Q: What chemical problem does this site on the conjugal transfer protein TrbA pose for a nanobody?

A: It is a mostly helical surface where leucine, isoleucine, valine and methionine lie among serines and acidic residues. A binder has to cover the greasy side chains without stranding the polar ones. The structures and outcomes described here all come from computation, not measurement.

Q: These are the sequences, numbered sequentially along each chain rather than by an antibody scheme.

Target: MIHEALRLIRVFHDLKQVELAEKLGVSKSHISEIEKGNKSPSLDLIQRYATEFKIPVSSIMFFAEELPNAKSGDKIRSKIAGKVIDILRFVERKADAEDAA

Starting nanobody: QVQLVESGGGLVQAGGSLRLSCAASGSILSGHVNGWYRQAPGKQRELVAAISTYGFPIYADSVKGRFTLSRDNAKNTVYLQMNSLKPEDTAVYYCNVLDGDQYWGQGTQVTVSS

Folding the sequences together gives this model.
């Protein structure tokens, strides 16, 4: 959910966890625990992602909420998913390329 | 006209609790990410809690574990349950959407005495 969305945003930007931690002013272990789902991110941290990557907080929350249903094609979700479609498509292409390397 | 009405504020001693409500005319809250903001005198308005369209909440560190944000879609209302209140929580509290046109009302005053 939110932890996977944040991981994919990092992967989208070709950042290692340590590099992201430096940019956000937090520890690498904090990023690692959040991406594993062991800690929930604070709104303060989400706002730092929003500032760093120029993605509104609401879009990050939509992305997290829609990730499990991205493959469903649900019409109700298509209006909400419109804000995240380009992010989701680009992140999926970057994730596939990273696996191939 | 579209209005957001905050209520439930008041004066409470440190350690006490308050429950804020946000009601909207029409369906302005439906289909949006909703949030509670607060503004203390001389400070910028800050977002302290946000809740997704399906009810997933996220909190600022300063309120995490003490505040609980929920929504009642049937009543087109969001609620902020504030527990273990501290003097630094003293502020005017506003609700709004994060992903649409914002409508700032007068808010509801929360004052926490030591």

How do they fit together?

A: The binder's CDR2 runs from the target's Glu65, across Met61, to Leu43. CDR1 also reaches Met61, while CDR3 rests on the target's Val57 and Ser58. Framework residues meet the target between Ser40 and Asp44.

Q: What does S52T+Y54G do to the starting design?

A: This mutant is expected to be a much weaker binder. In the starting CDR2, Ser52 hydrogen-bonds to the target's Glu65, and Tyr54 both leans on that glutamate and bonds to it through the backbone. The mutant has no reliable placement, so what becomes of those contacts is unknown. The starting design stays.

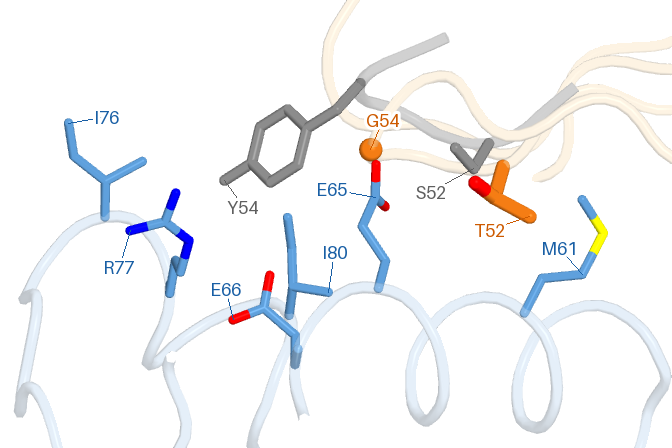
S52T+Y54G overlaid on the earlier pose near Met61 and Glu65, with old side chains gray, new ones orange and target residues blue. Throughout, dashed lines are the polar contacts of just the one model drawn; some don't hold up in repeat predictions, and the text doesn't count them.

Q: What about H32N+I58V?

A: A far weaker binder is expected, with no dependable pose. His32 in CDR1 has no steady contact, but Ile58 in CDR2 nestles against the target's Leu43, Ile46 and Met61. Valine is a carbon shorter and may underfill that hydrophobic patch, though the two substitutions cannot be separated.

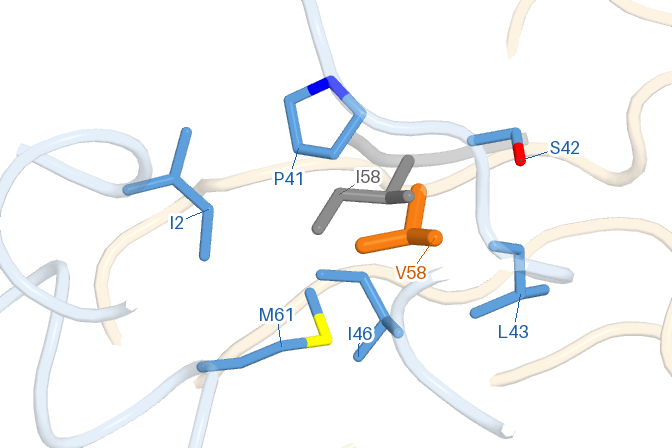
I58V overlaid on the earlier pose, beside the target's Leu43, Ile46 and Met61.

Q: And Y54G+P57A, both in CDR2?

A: The mutant is expected to be a stronger binder, and becomes the best design so far. Gly54 gives up tyrosine's packing but keeps the backbone hydrogen bond to the target's Glu65, so the ring appears dispensable. Binder position 57 has no steady contact as proline or alanine. Both substitutions loosen the backbone, which might help the loop settle.

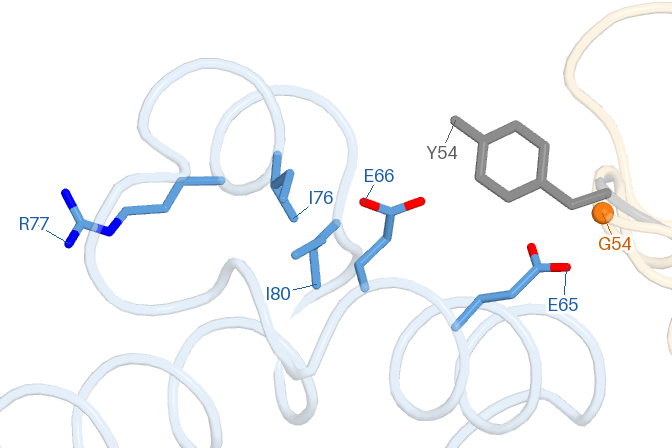
Y54G with the target's Glu65, Glu66 and Arg77.

Q: With those carried forward, how does I51P+D99T fare?

A: It is expected to be a much weaker binder. Ile51 in CDR2 only grazes the target's Met61, and Asp99 in CDR3 lies against the target's Ser58. The mutant cannot be placed with confidence. Proline removes a backbone NH and could distort the strand entering CDR2, but Thr99 may contribute too.

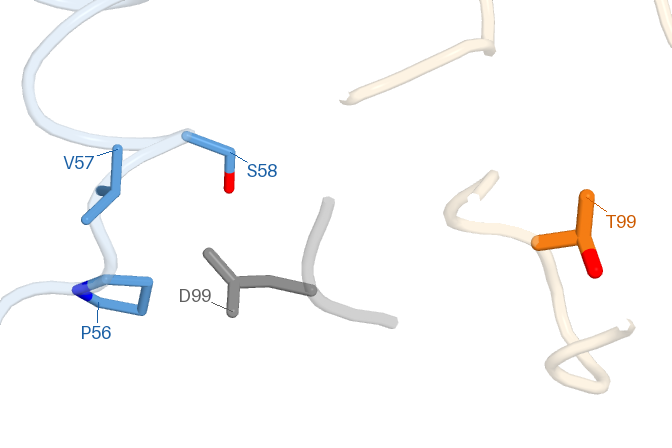
D99T overlaid on the earlier pose, near the target's Val57 and Ser58.

Q: What happens with S52Y+L98I?

A: Expect a far weaker binder, without a credible pose. Tyrosine may be too large for the spot where Ser52 bonds to the target's Glu65. In CDR3, isoleucine moves the branch point of Leu98, possibly spoiling its fit against the target's Val57.

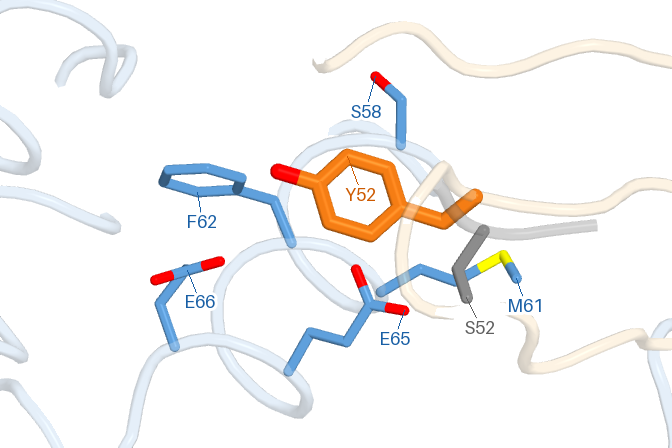
S52Y overlaid on the earlier pose, near the target's Met61, Phe62 and Glu65.

Q: What of G54D+L98F?

A: This mutant is also expected to be a much weaker binder, and its position is unresolved. Aspartate would bring negative charge to where Gly54 bonds to the target's Glu65. Phenylalanine would put a broad ring where Leu98 meets the target's Val57. Either could be costly.

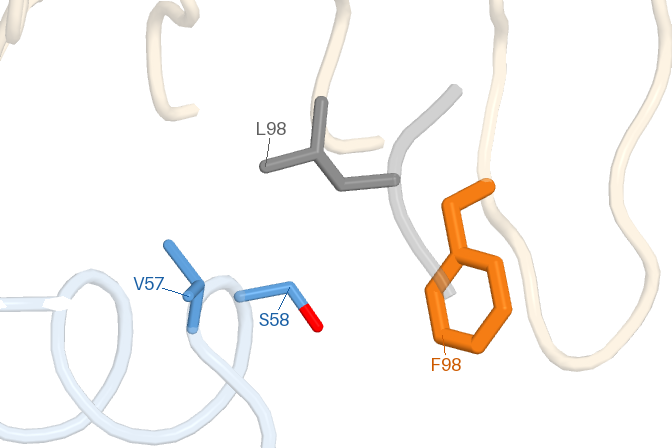
L98F overlaid on the earlier pose, beside the target's Val57 and Ser58.

Q: How about two histidines, G54H+D99H?

A: The expectation is a far weaker binder. With no trustworthy pose, neither Gly54's bond to the target's Glu65 nor Asp99's contact with the target's Ser58 can be followed. Position 54 holds a ring in the starting design, so bulk there is an incomplete explanation.

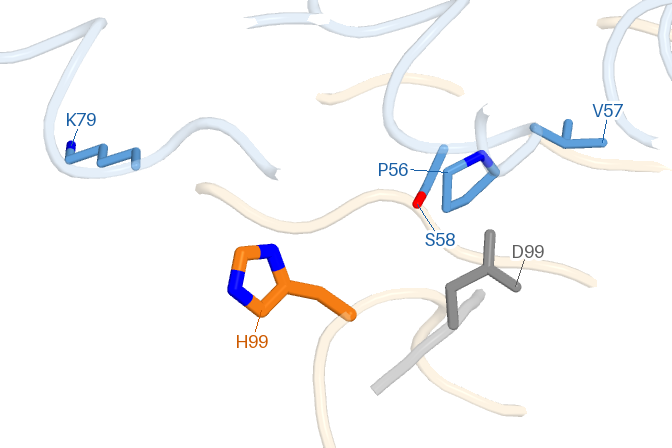
D99H overlaid on the earlier pose, near the target's Ser58 and Lys79.

Q: And T53L+L98V?

A: It is expected to be a much weaker binder, again with no settled pose. In the best design so far, Thr53 in CDR2 hydrogen-bonds to the target's Glu65, which a leucine side chain cannot do. Val98 has less reach toward the target's Val57. Three replacements for Leu98 now coincide with large predicted losses, though each has a partner substitution.

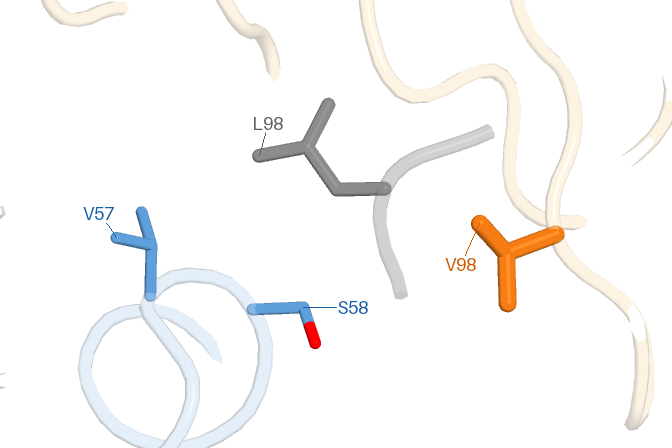
L98V overlaid on the earlier pose, beside the target's Val57 and Ser58.

Q: What does F56N+Y59S do?

A: A much weaker binder is expected, and no convincing pose emerges. Both positions are in CDR2. Phe56 covers the target's Ile2 and Met61, greasy partners poorly suited to asparagine. Tyr59 makes a backbone-to-backbone hydrogen bond with the target's Leu43. Serine could make it too, but might support the strand less well.

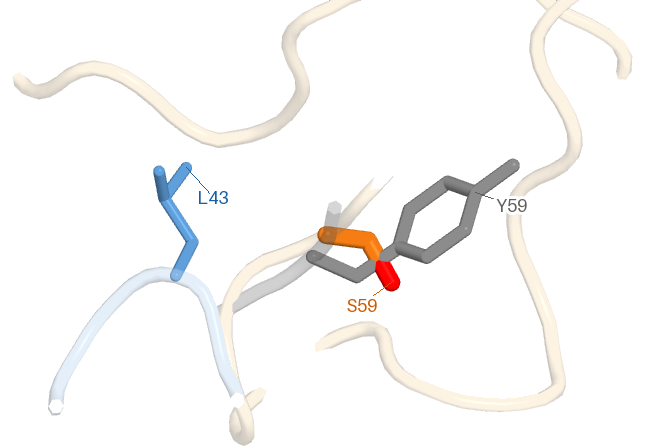
Y59S with the target's Leu43.

Q: What about Y59W+D99F?

A: This mutant is expected to be a far weaker binder. Larger aromatics replace Tyr59, bonded to the target's Leu43, and Asp99, resting on the target's Ser58. Crowding is conceivable, but the placement is too uncertain to show it.

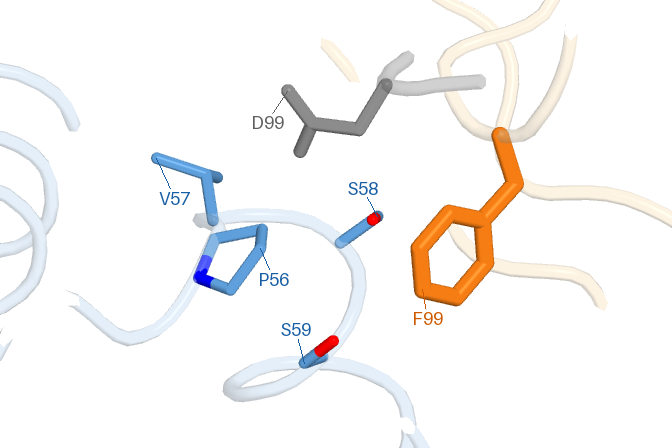
D99F overlaid on the earlier pose, near the target's Val57, Ser58 and Ser59.

Q: How does F56V+Y59L compare?

A: It is expected to be a much weaker binder. Leu59 retains the backbone bond to the target's Leu43. Val56, however, loses the target's Ile2 and only brushes Met61. That suggests position 56 needs reach as well as hydrophobicity, although losing Tyr59 may also matter.

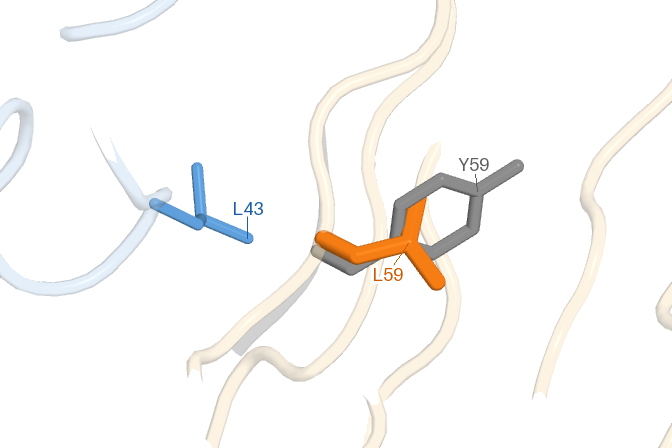
Y59L with the target's Leu43.

Q: And F56M+Q102K?

A: A stronger binder is expected, making this the best design so far. Met56 trades the target's Ile2 for Ala64 while staying against Met61. A long, flexible, nonpolar chain plausibly molds well to that helix. Position 102 in CDR3 has no steady contact before or after, but lysine's charge could still contribute.

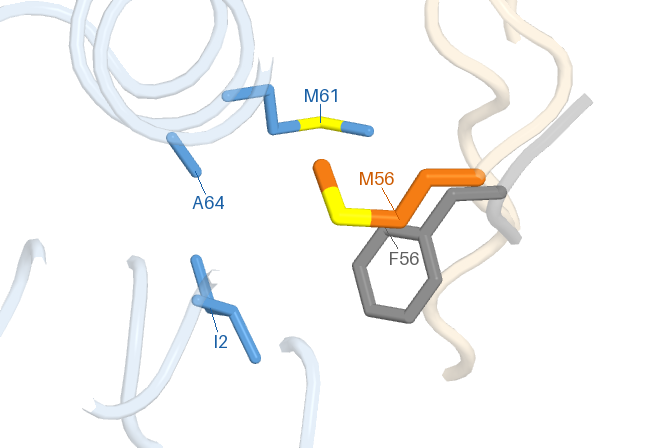
F56M with the target's Ile2, Met61 and Ala64.

Q: Building on that, what does V33I+T53V do?

A: The mutant is expected to be a comparable binder, and neither substitution is kept. Ile33 in CDR1 covers the target's Ser58 and Met61, as valine does. Val53 loses threonine's hydrogen bond and makes only glancing contact with the target's Glu65. That bond seems expendable, unless Ile33 compensates.

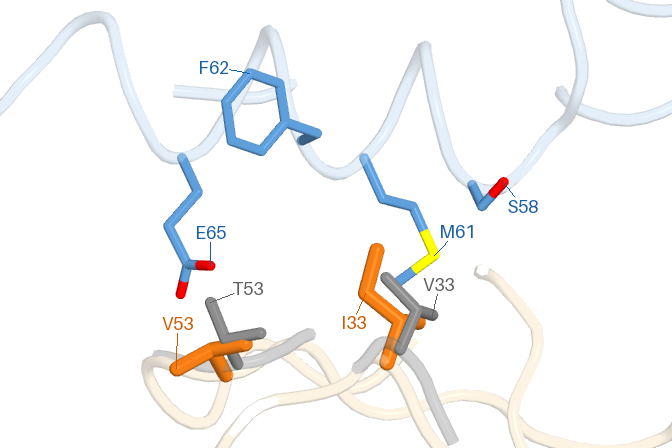
V33I+T53V with the target's Ser58, Met61, Phe62 and Glu65.

Q: What about Y59D+D99S?

A: It is expected to be a weaker binder. Asp59 keeps the backbone bond to the target's Leu43, but Ser99 hardly reaches the target's Ser58. The binder's Ala50 gains contact with Leu43, while its framework Lys64 loses a hydrogen bond to the backbone of the target's Ser40. The lost contacts may outweigh the gain.

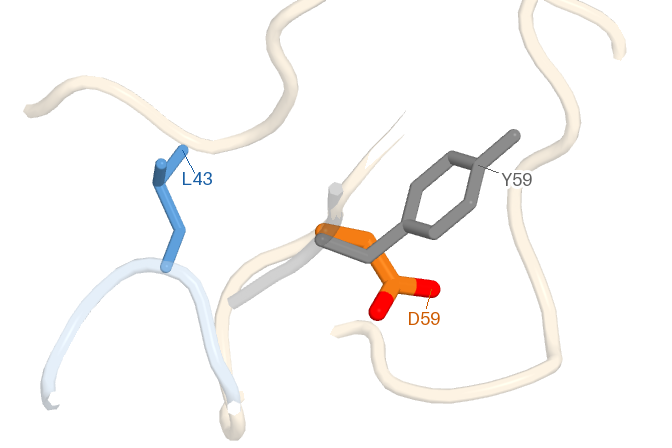
Y59D beside the target's Leu43, with the old binder overlaid on the new pose.

Q: And G55L+D99G?

A: Expect a weaker binder. Position 55 in CDR2 just skims the target's Glu65 as either residue. Gly99 replaces packing on the target's Ser58 with faint contacts to Ser58, Glu92 and Ala95. The binder's Lys102 gains a salt bridge to the target's own Asp99, apparently too little to compensate.

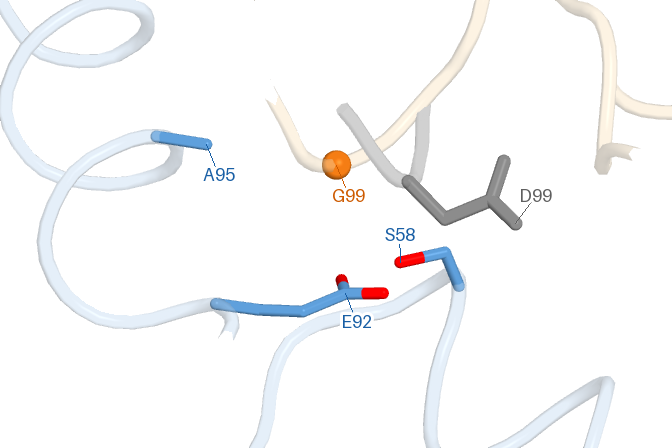
D99G near the target's Ser58, Glu92 and Ala95, with the old binder overlaid on the new pose.

Q: How does A50V+G55R fare?

A: It is expected to be about as strong a binder, so the best design so far stands. In CDR2, Val50 adds the target's Leu43 to alanine's contact with Met61. Arg55 forms no salt bridge with the nearby Glu65, and the binder's Thr53 and Gly54 lose their hydrogen bonds to that glutamate. Gains and losses may cancel.

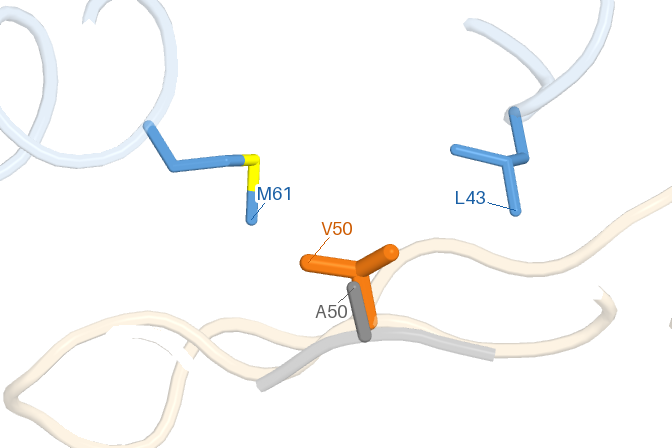
A50V with the target's Leu43 and Met61.

Q: What happens with A50M+Y59P?

A: A far weaker binder is expected. Met50 spreads beyond the target's Met61 to Leu43, Ile46 and Val57. Yet Pro59, lacking a backbone NH, loses the hydrogen bond to Leu43 and scarcely contacts it. That loss is a likely cause, though methionine might also overfill the space.

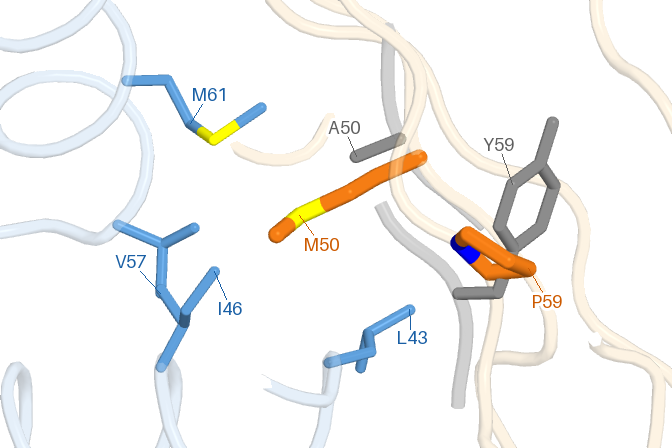
A50M+Y59P with the target's Leu43, Ile46, Val57 and Met61.

Q: What of G54Y+Y59L?

A: This mutant is expected to be a weaker binder. Tyr54 regains its packing on the target's Glu65, and the backbone bonds to Glu65 and Leu43 both survive. The contacts do not explain the decline.

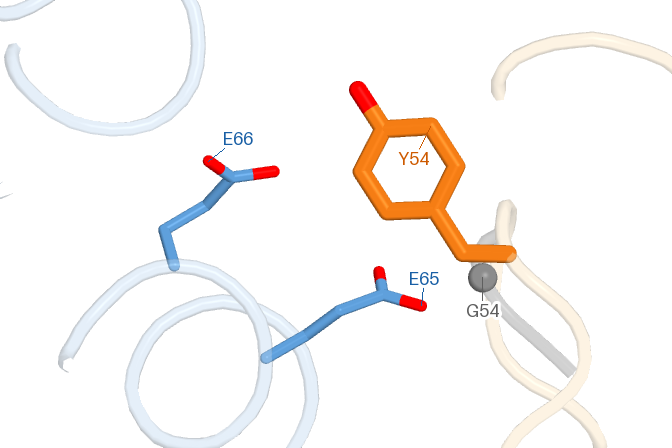
G54Y with the target's Glu65 and Glu66.

Q: And S52T+T53V?

A: It is expected to be a stronger binder, and both substitutions are kept. Thr52 preserves serine's hydrogen bond to the target's Glu65 and adds packing against Met61 and Glu65, presumably through its extra methyl group. Val53 again gives up its bond to Glu65. Thr52 looks the likelier contributor, but is never tested alone. S52T+Y54G fares badly in the starting design, yet both are present here, so the surrounding sequence seems to matter.

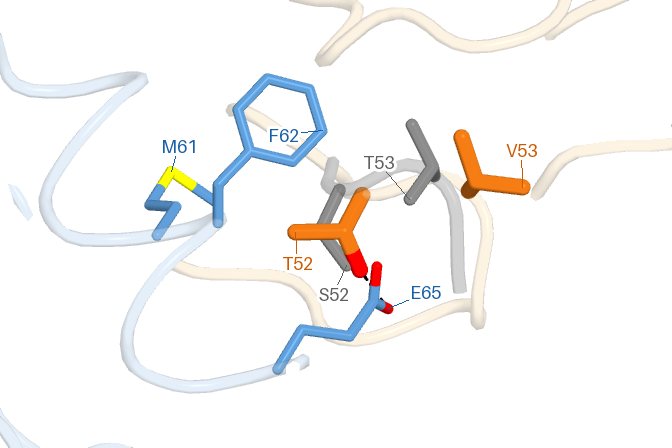
S52T+T53V with the target's Met61, Phe62 and Glu65.

Q: Which design is best overall?

A: That last mutant, which carries S52T+T53V+Y54G+F56M+P57A+Q102K. It is expected to be a much stronger binder than the starting design, with moderate confidence in the modelled interface.

Final nanobody: QVQLVESGGGLVQAGGSLRLSCAASGSILSGHVNGWYRQAPGKQRELVAAITVGGMAIYADSVKGRFTLSRDNAKNTVYLQMNSLKPEDTAVYYCNVLDGDKYWGQGTQVTVSS

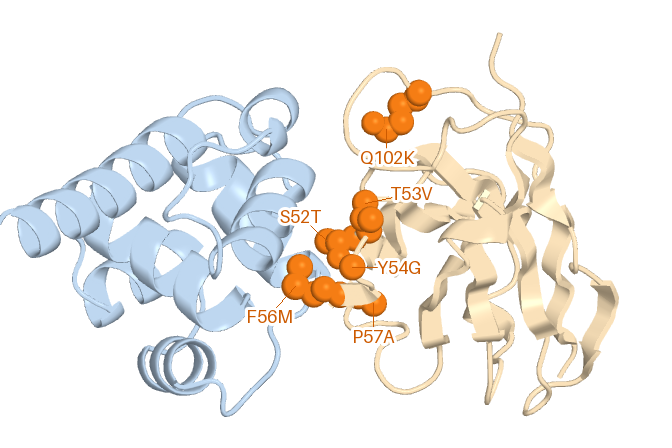
The whole final complex, with the target pale blue, the binder pale orange and the side chains that differ from the start shown as orange spheres.

Q: What does this target want from a binder?

A: The predictions favor nonpolar cover around the target's Met61, supplied by the binder's Val33, Ala50, Met56 and Ile58. Position 56 appears to suit a long hydrophobic chain. Ile58 also spans the target's Leu43 and Ile46, with framework Leu47 helping to cover Leu43.

Hydrogen bonds flank that patch. The target's Glu65 is met by a small hydroxyl-bearing residue at binder position 52, threonine in the final design, and by the backbone of Gly54. Position 53 need not be polar. On the other side, the backbone of the binder's Tyr59 pairs with the target's Leu43, and framework Asp61 and Lys64 bond to the target's Asp44 and Ser40. In CDR3, the predictions favor keeping Leu98 against the target's Val57 and Asp99 against its Ser58 and Phe62.

They disfavor mutants with proline at binder position 51 or 59, a bulky ring at 52, acid at 54, or shorter side chains at 56 or 58. Every mutant that replaces Tyr59, Leu98 or Asp99 is also expected to be a weaker binder. Because the substitutions all come in pairs, these preferences remain inferences.